A 74-residue minibinder against a retrotransposon Pol polyprotein beta-barrel domain

Target, the retrovirus-related Pol polyprotein from transposon TNT 1-94-like beta-barrel domain-containing protein of Triticinae (possibly a single domain of it): MVSRRCSSQKITRSEPISADNSSLLTPDTTPKRSWRIASAAQQHMTGYLKYLTDYTPASGDQVIDTPTKGRMPFHGRGSVNTKNMTLRDVLYVPGLEANLVSTGQLAELGYTISIGPYGCHVYKDDEGVDLVGKAHYVDGYLLELDFLRV

Starting binder: SREERDRRDKEAFIKIAENALSAFKKKGLSKEAEKKGEELLEKMRNAPPEEVAKIFMQNADFIDYLALAAERRQ

Backbone model:
Amino acid sequence: MVSRRCSSQKITRSEPISADNSSLLTPDTTPKRSWRIASAAQQHMTGYLKYLTDYTPASGDQVIDTPTKGRMPFHGRGSVNTKNMTLRDVLYVPGLEANLVSTGQLAELGYTISIGPYGCHVYKDDEGVDLVGKAHYVDGYLLELDFLRV
Amino acid sequence: SREERDRRDKEAFIKIAENALSAFKKKGLSKEAEKKGEELLEKMRNAPPEEVAKIFMQNADFIDYLALAAERRQ
Repeated sequence: MVSRRCSSQKITRSEPISADNSSLLTPDTTPKRSWRIASAAQQHMTGYLKYLTDYTPASGDQVIDTPTKGRMPFHGRGSVNTKNMTLRDVLYVPGLEANLVSTGQLAELGYTISIGPYGCHVYKDDEGVDLVGKAHYVDGYLLELDFLRV
Repeated sequence: SREERDRRDKEAFIKIAENALSAFKKKGLSKEAEKKGEELLEKMRNAPPEEVAKIFMQNADFIDYLALAAERRQ
């Protein structure tokens, strides 16, 4: 088994932004977007508020480095709770056209992420026995999450 | 055998990186990243099969960047 240990990832914070009322986005008419396992993501993040429950707006201006668009403000955080996926501390990053699960954030919680040539497996600890997540390659290079119970 | 598995895995890892780089090149986002991707592929191709998984993992953040940037939607 090839285990991956990610280096620590950092969230960059900056000046405060005022919380505003829930100016909810219009209903998202795009097709349902899959979640990706992402080594390049510092934190779990989504560009789509509809995926988050227990949402808490961020106080002040806070930013995060994203894999695709560099530094972007995030507006808050919440959890994902679906049939196939549980995930905490997920940032809402308006304008990000992706749903990303951070391998670094999982590793900091003690999970082991095994990225191989035929897919990705997430284990509860470094013993490689208690499988809690799985992803497969799509298009030959993207890791699409099948399930994740963390 | 282990030798057969390592050769097969090497080919699979290289194909993943090739697909990501190819898709990234179609977006035209960064010649610097394209060059870095080509250098990584050359390193993987020239490495002994048993070393390729390590090289891939050491560069997983970069490969992931290529893949995610290529997926970007309008």

The site combined strand and loop residues of the target. In the starting complex, binder helix 1 lay against target Gly116, Pro117, Tyr118, Tyr137, Gly140 and Tyr141. Helix 3 met target Ile115, Tyr141, Pro67, Leu100 and the loop from Arg36 to Ala40, while the binder's C-terminal tail reached target Arg33, Arg36 and Leu142.

All structures and binding effects here are model predictions, and experiments might show otherwise. Each variant was built from and compared with the incumbent, the best design up to that point. Edited positions always belong to the binder.

1. Ile16Met with Asp64Ile greatly reduced predicted binding. In the incumbent, Ile16 of helix 1 rested against target Pro117, Tyr137 and Tyr141, and Asp64 of helix 3 hydrogen-bonded to the backbone of target Ser39 and Ala40. The variant could not be placed reliably, so its contacts were unknown. An isoleucine side chain cannot form those hydrogen bonds, and methionine is more flexible than the branched residue it replaced, but neither edit was isolated.

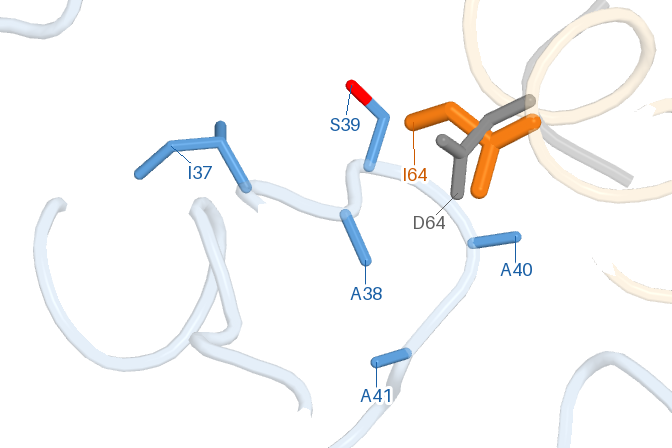
Asp64Ile near target Ile37 to Ala41, with the variant laid onto the earlier design's pose (old side chain gray, new one orange, target residues blue). Dashes in these pictures mark polar contacts in a single prediction; some don't hold up in repeat predictions, and the text doesn't count them.

2. Ala12Lys, Asn19Asp, Leu68Met and Arg73Tyr were together predicted to be deleterious. The binder shifted, and Lys12 only grazed target Lys69, whereas Ala12 had sat against target Pro117 and Tyr118. The other edited positions kept no stable contact. Losses included the hydrogen bond from Asn19 to the backbone of target Gly140 and the packing of Leu68 on target Arg36, Pro67 and Leu100. Unedited Asp9 also lost its hydrogen bond to target Tyr118, so the disruption spanned both ends of the interface.

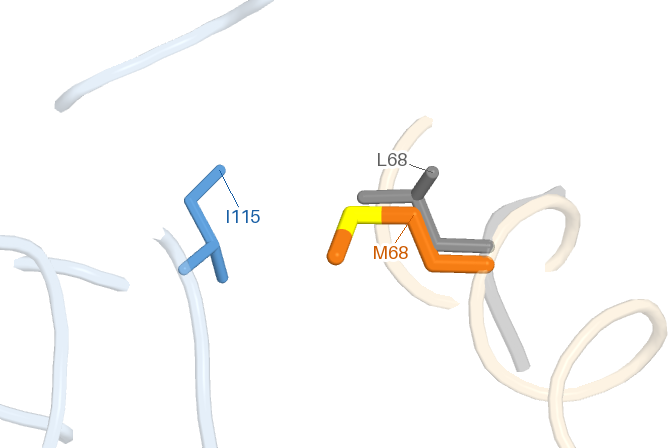
Leu68Met and target Ile115, with the old binder laid onto the new pose.

3. Asp64Glu alone underperformed in silico. Glu64 still hydrogen-bonded to the backbone of target Ser39 and Ala40 and added a bond to that of Ala38, although it stopped packing on Ala40. These contacts did not readily explain the decline. The longer, more flexible acid may have been costlier to hold in place.

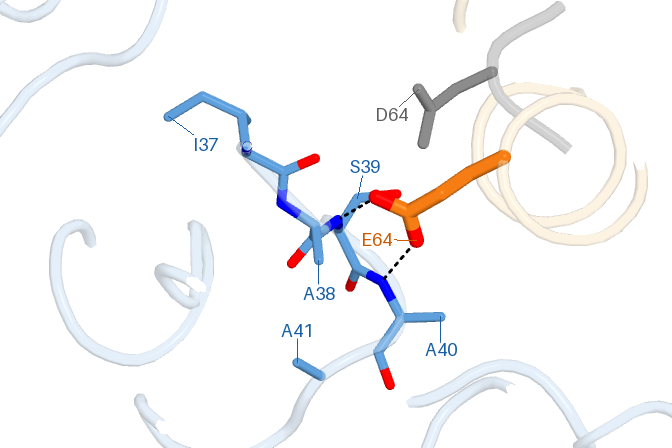
Asp64Glu beside the target segment from Ile37 to Ala41.

4. The combination of Phe13Gln, Glu71Gln, Arg73Trp and Gln74Glu was expected to hurt binding severely. No dependable binding mode emerged. Phe13 had covered target Gly116 and Pro117, a nonpolar surface probably ill suited to glutamine, and neutralizing Glu71 removed the charge behind its salt bridge with target Arg36. Replacing Arg73 eliminated a like-charge approach to target Arg33, but any benefit was hidden. Gln74 had made no lasting contact.

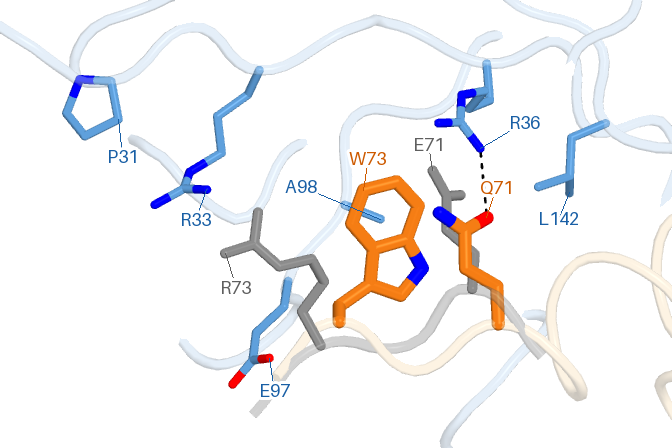
Arg73Trp and Glu71Gln among target Pro31, Arg33, Arg36, Glu97, Ala98 and Leu142.

5. With Phe13Ile as the only edit, predicted binding was reduced. Ile13 kept the contact with target Pro117 but no longer reached Gly116, and neighboring binder Ala12 came away from Pro117. Glycine leaves the backbone exposed, and a flat ring can probably cover it better than a shorter, branched side chain. Hydrophobicity alone appeared insufficient here.

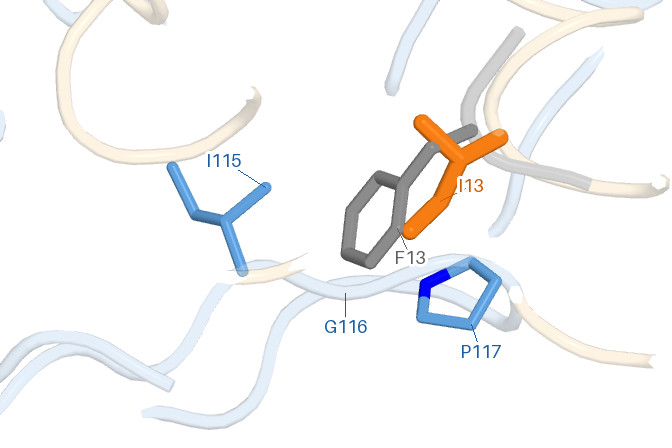
Phe13Ile next to target Ile115, Gly116 and Pro117.

6. A variant carrying Ala20Pro, Ala53Ser, Ala69Ser and Glu71Ala underperformed the incumbent in silico. Pro20 still touched target Tyr141, but binder Ile16 lost that ring, perhaps because proline distorts a helix. Ala71 retained the contact with target Leu142 without the salt bridge to Arg36, and binder Leu68 also left Arg36. The serines, both in helix 3, changed little at the interface.

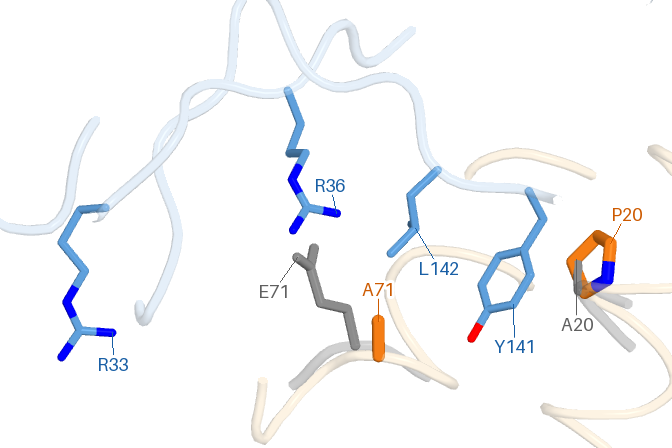
Glu71Ala and Ala20Pro with target Arg33, Arg36, Tyr141 and Leu142.

7. Phe13Trp was predicted to be beneficial, and the variant became the incumbent. The indole kept the contacts with target Gly116 and Pro117 and extended to Ile115. In helix 3, binder Asp61 switched from packing on target Ser39 to hydrogen-bonding with it. The single edits at position 13 thus ran from isoleucine through phenylalanine to tryptophan in order of improving prediction, suggesting that this patch rewarded a broad aromatic face.

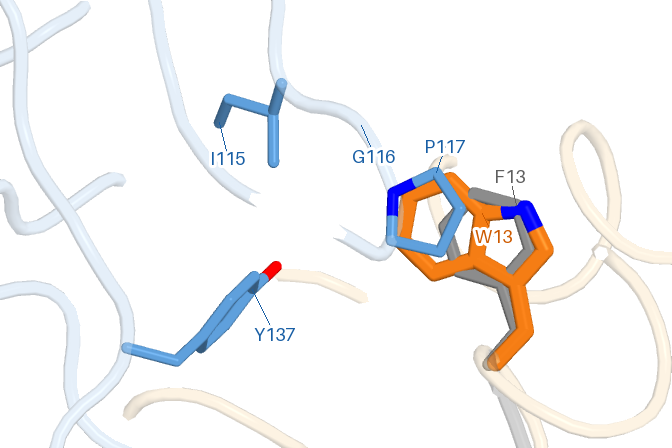
Phe13Trp with target Ile115, Gly116, Pro117 and Tyr137.

8. Pairing Leu68Val with Arg72Pro lowered predicted binding. Leu68 had spanned target Arg36, Pro67 and Leu100, whereas the shorter valine met only target Thr68. Pro72, in the tail, brushed target Arg33. Binder Glu71 gained a salt bridge to Arg33 but left target Leu142, and Asn19 and Arg73 picked up packing on target Gly140 and Glu97, respectively. The lost nonpolar contact may have outweighed these gains in this background.

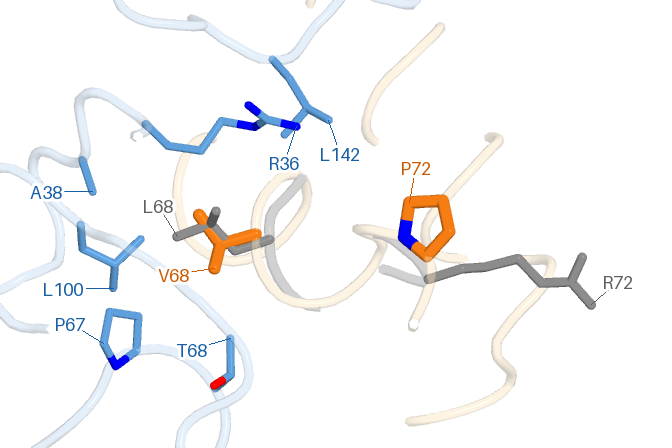
Leu68Val and Arg72Pro amid target Arg36, Ala38, Pro67, Thr68, Leu100 and Leu142.

9. Arg8Phe, Asp64Ile, Ala70Ile and Arg73Glu were jointly predicted to be strongly deleterious. Ile64 lost the backbone hydrogen bonds to target Ser39 and Ala40 and made only glancing contact in their place. The binder moved, Asp61 lost its bond to target Ser39, and Leu68 separated from target Arg36 and Pro67. Positions 8, 70 and 73 were marginal before and gained nothing. As in variant 1, Asp64Ile accompanied a large decline, though again alongside other changes.

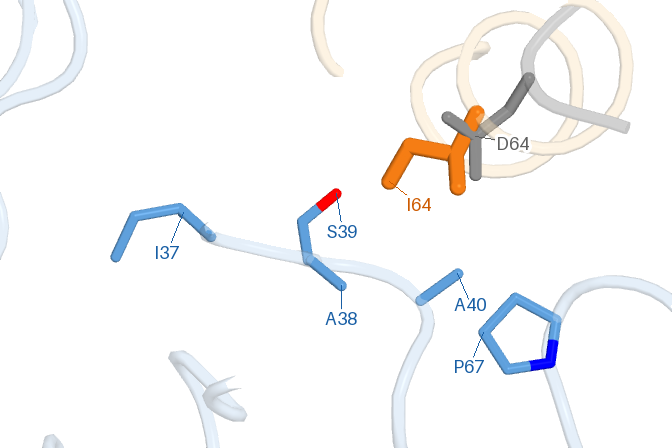
Asp64Ile with target Ile37, Ala38, Ser39, Ala40 and Pro67.

10. Predicted binding fell sharply with Arg8Lys, Lys15Ala, Asp61Tyr and Leu68Lys. Positions 8 and 15 remained at the fringe of the interface. Tyr61 leaned on target Ser39 and Ala40 but lacked the aspartate's hydrogen bond to Ser39. Lys68 kept target Pro67 and Leu100 and bonded to the backbone of Ile37, yet it put a positive charge where leucine had packed against target Arg36. The lost bond and the poorly matched charge were both plausible causes.

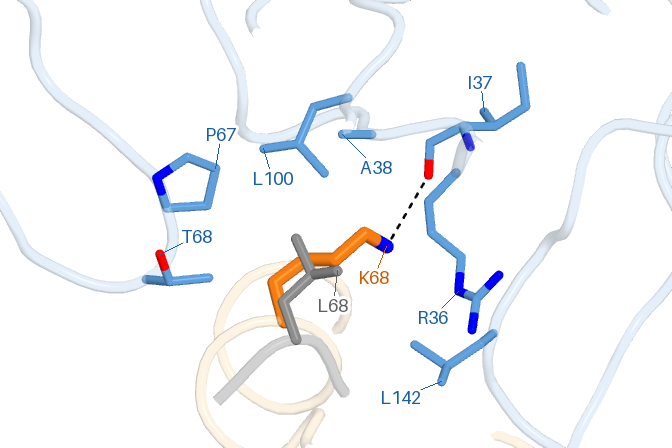
Leu68Lys with target Arg36, Ile37, Ala38, Pro67, Thr68, Leu100 and Leu142.

11. Asp9His together with Lys15Glu underperformed by a wide margin in silico. His9 packed against target Pro117 and Tyr118 but did not reproduce the hydrogen bond from Asp9 to Tyr118. Position 15 only skimmed target Gly140 with either side chain. The missing bond was the clearest change, although the charge reversal at position 15, near target Asp139, may also have mattered.

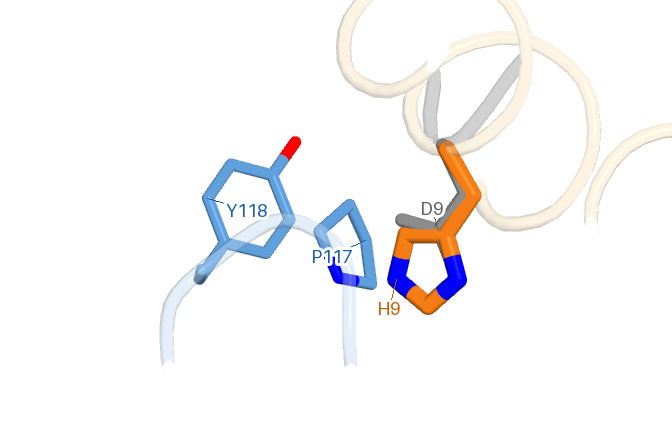
Asp9His at target Pro117 and Tyr118, with the old binder laid onto the new pose.

12. Asp64Phe with Arg72Pro improved predicted binding, and both edits were carried forward. Phe64 gave up the backbone hydrogen bonds to target Ser39 and Ala40 and instead packed on the strand residues Ile115 and Leu143. The ring apparently reached a hydrophobic patch that Ile64 had not engaged in variant 9. Pro72 made only slight contact with target Tyr141, while binder Arg73 formed a salt bridge with target Glu97. The phenylalanine offered an attractive explanation, but a contribution from the proline could not be excluded.

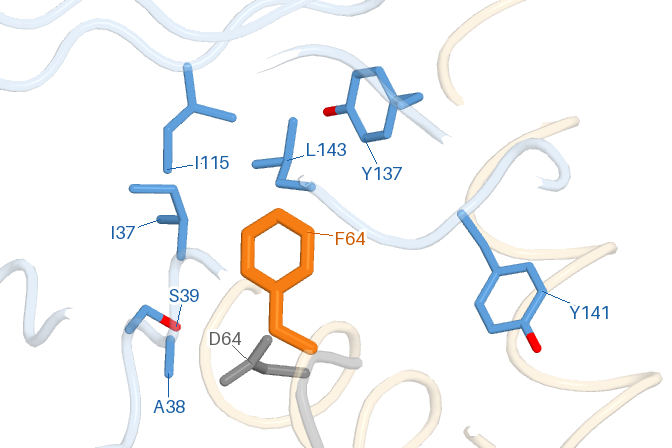
Asp64Phe with target Ile37, Ala38, Ser39, Ile115, Tyr137, Tyr141 and Leu143.

13. Arg45Lys, Leu68Val, Ala70Ser and Glu71Met together outperformed the incumbent in silico and were all retained. Val68 settled against target Ala38 and Pro67, where leucine had been touching Arg36 and Leu100. Met71 gave up the salt bridge to target Arg36 and lay against Thr68 and Leu142. Binder Gln74 gained hydrogen bonds to target Ser34 and Tyr48, although Ile16 lost target Tyr141. Lys45, in helix 2, had no stable contact, and Ser70 remained peripheral. Leu68Val had also been part of variant 8, so its effect may have depended on neighbors such as Phe64 and Met71.

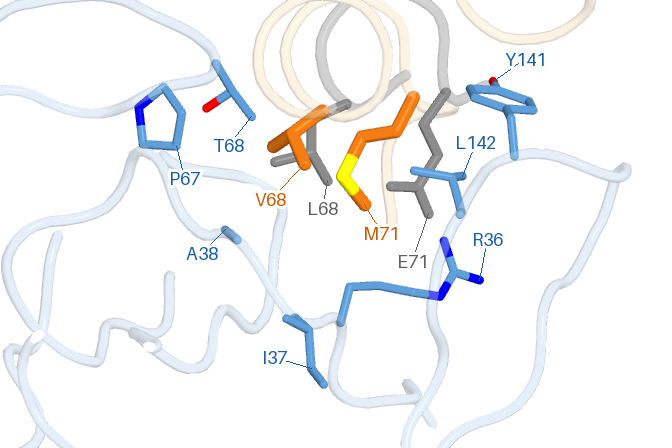
Leu68Val and Glu71Met with target Arg36, Ile37, Ala38, Pro67, Thr68, Tyr141 and Leu142.

14. Asp61Lys plus Ala67Leu was expected to hurt considerably. The modelled complex was too uncertain for contacts to be assigned. In the incumbent, Asp61 hydrogen-bonded to target Ser39, and Ala67 sat against target Tyr141. Lysine reversed the charge at the first position, and leucine may have been too bulky for the second. Variant 10 had likewise lost Asp61 and fared poorly, but neither variant isolated that change.

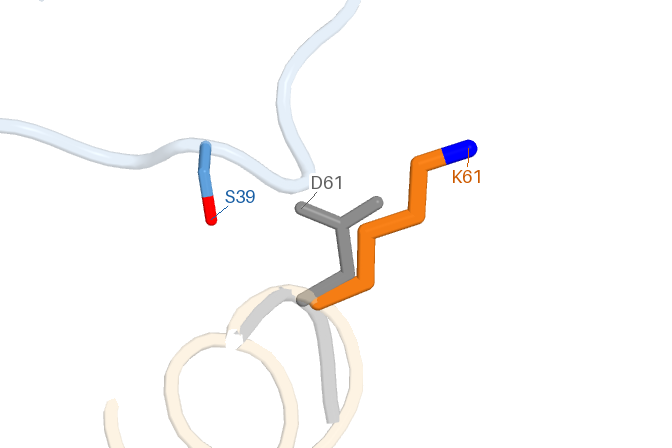
Asp61Lys and target Ser39, with the variant laid onto the earlier design's pose.

15. Ala20Gln, Ala67Asn, Ser70Gly and Pro72Gln reduced predicted binding substantially. All of these positions had bordered target Tyr141, and only Gln20 still touched it. The binder shifted, taking Phe64 off target Ile115 and Leu143 and Val68 off target Ala38. New contacts from Trp13 to target Ile115 and from Ile16 to Tyr141 evidently did not compensate. Larger polar groups beside the tyrosine, or a helix loosened by glycine, could have displaced helix 3.

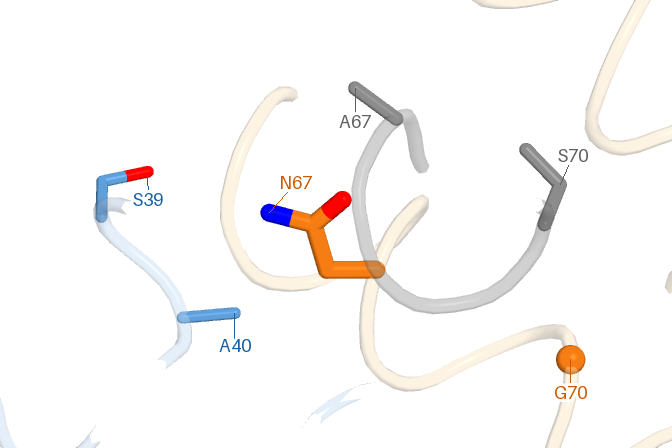
Ala67Asn and Ser70Gly with target Ser39 and Ala40, the old binder laid onto the new pose.

16. Val68Glu was predicted to be roughly neutral and was not carried forward. Glu68 kept target Ala38, left target Pro67, and hydrogen-bonded to the backbone of Ser39 and Ala40, as Asp64 once had. The tail gained contacts with target Arg36, Leu100 and Leu142, but binder Met57 lost target Ile115 and Phe64 lost Leu143. The gains and losses appeared to cancel.

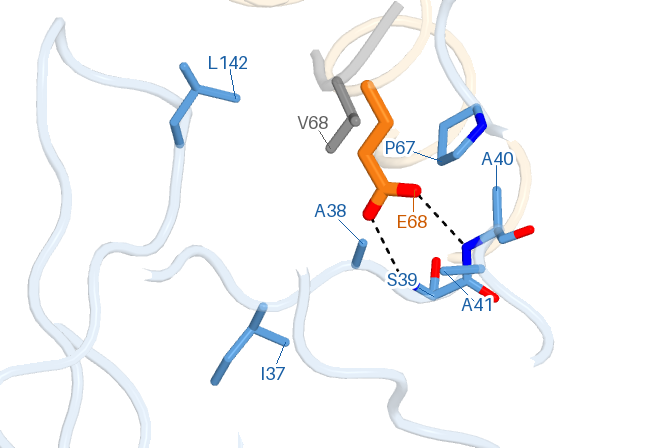
Val68Glu with target Ile37 to Ala41, Pro67 and Leu142.

The best design overall was variant 13, which carried Phe13Trp, Arg45Lys, Asp64Phe, Leu68Val, Ala70Ser, Glu71Met and Arg72Pro. It far outperformed the starting binder in silico, and its interface was predicted with confidence.

Final binder: SREERDRRDKEAWIKIAENALSAFKKKGLSKEAEKKGEELLEKMKNAPPEEVAKIFMQNADFIFYLAVASMPRQ

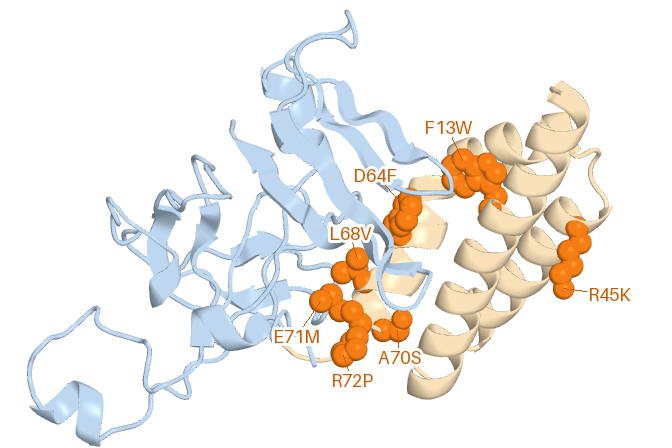
The whole final complex, with the target pale blue, the binder pale orange and side chains that differ from the start shown as orange spheres.

The predictions favored nonpolar coverage of the target's strands, bordered by specific polar contacts. The clearest preference was for a large aromatic at binder position 13, over target Gly116 and Pro117. Evidence from combined edits also favored phenylalanine at 64 against target Ile115 and Leu143, and methionine at 71 against target Thr68 and Leu142. Binder Ile16 and Met57 added hydrophobic packing, and alanines at 20, 23 and 67 lay against target Tyr141. Position 68 accepted either valine or glutamate in the final background.

The polar contacts worth keeping appeared to be Asp9 with target Tyr118, Asn19 with the backbone of target Gly140, and Asp61 with target Ser39. In the tail, Arg73 paired with target Glu97, and Gln74 bonded to target loops at Arg33, Ser34, Tyr48 and Asn99. By contrast, the Asp64 backbone bonds and the Glu71 salt bridge could be traded for packing. The predictions disfavored isoleucine at 13 and glutamate at 64. Less certainly, because the edits came in groups, they disfavored isoleucine at 64, lysine at 68, replacing Asp9 or Asp61, and substituting the alanines at 20 and 67.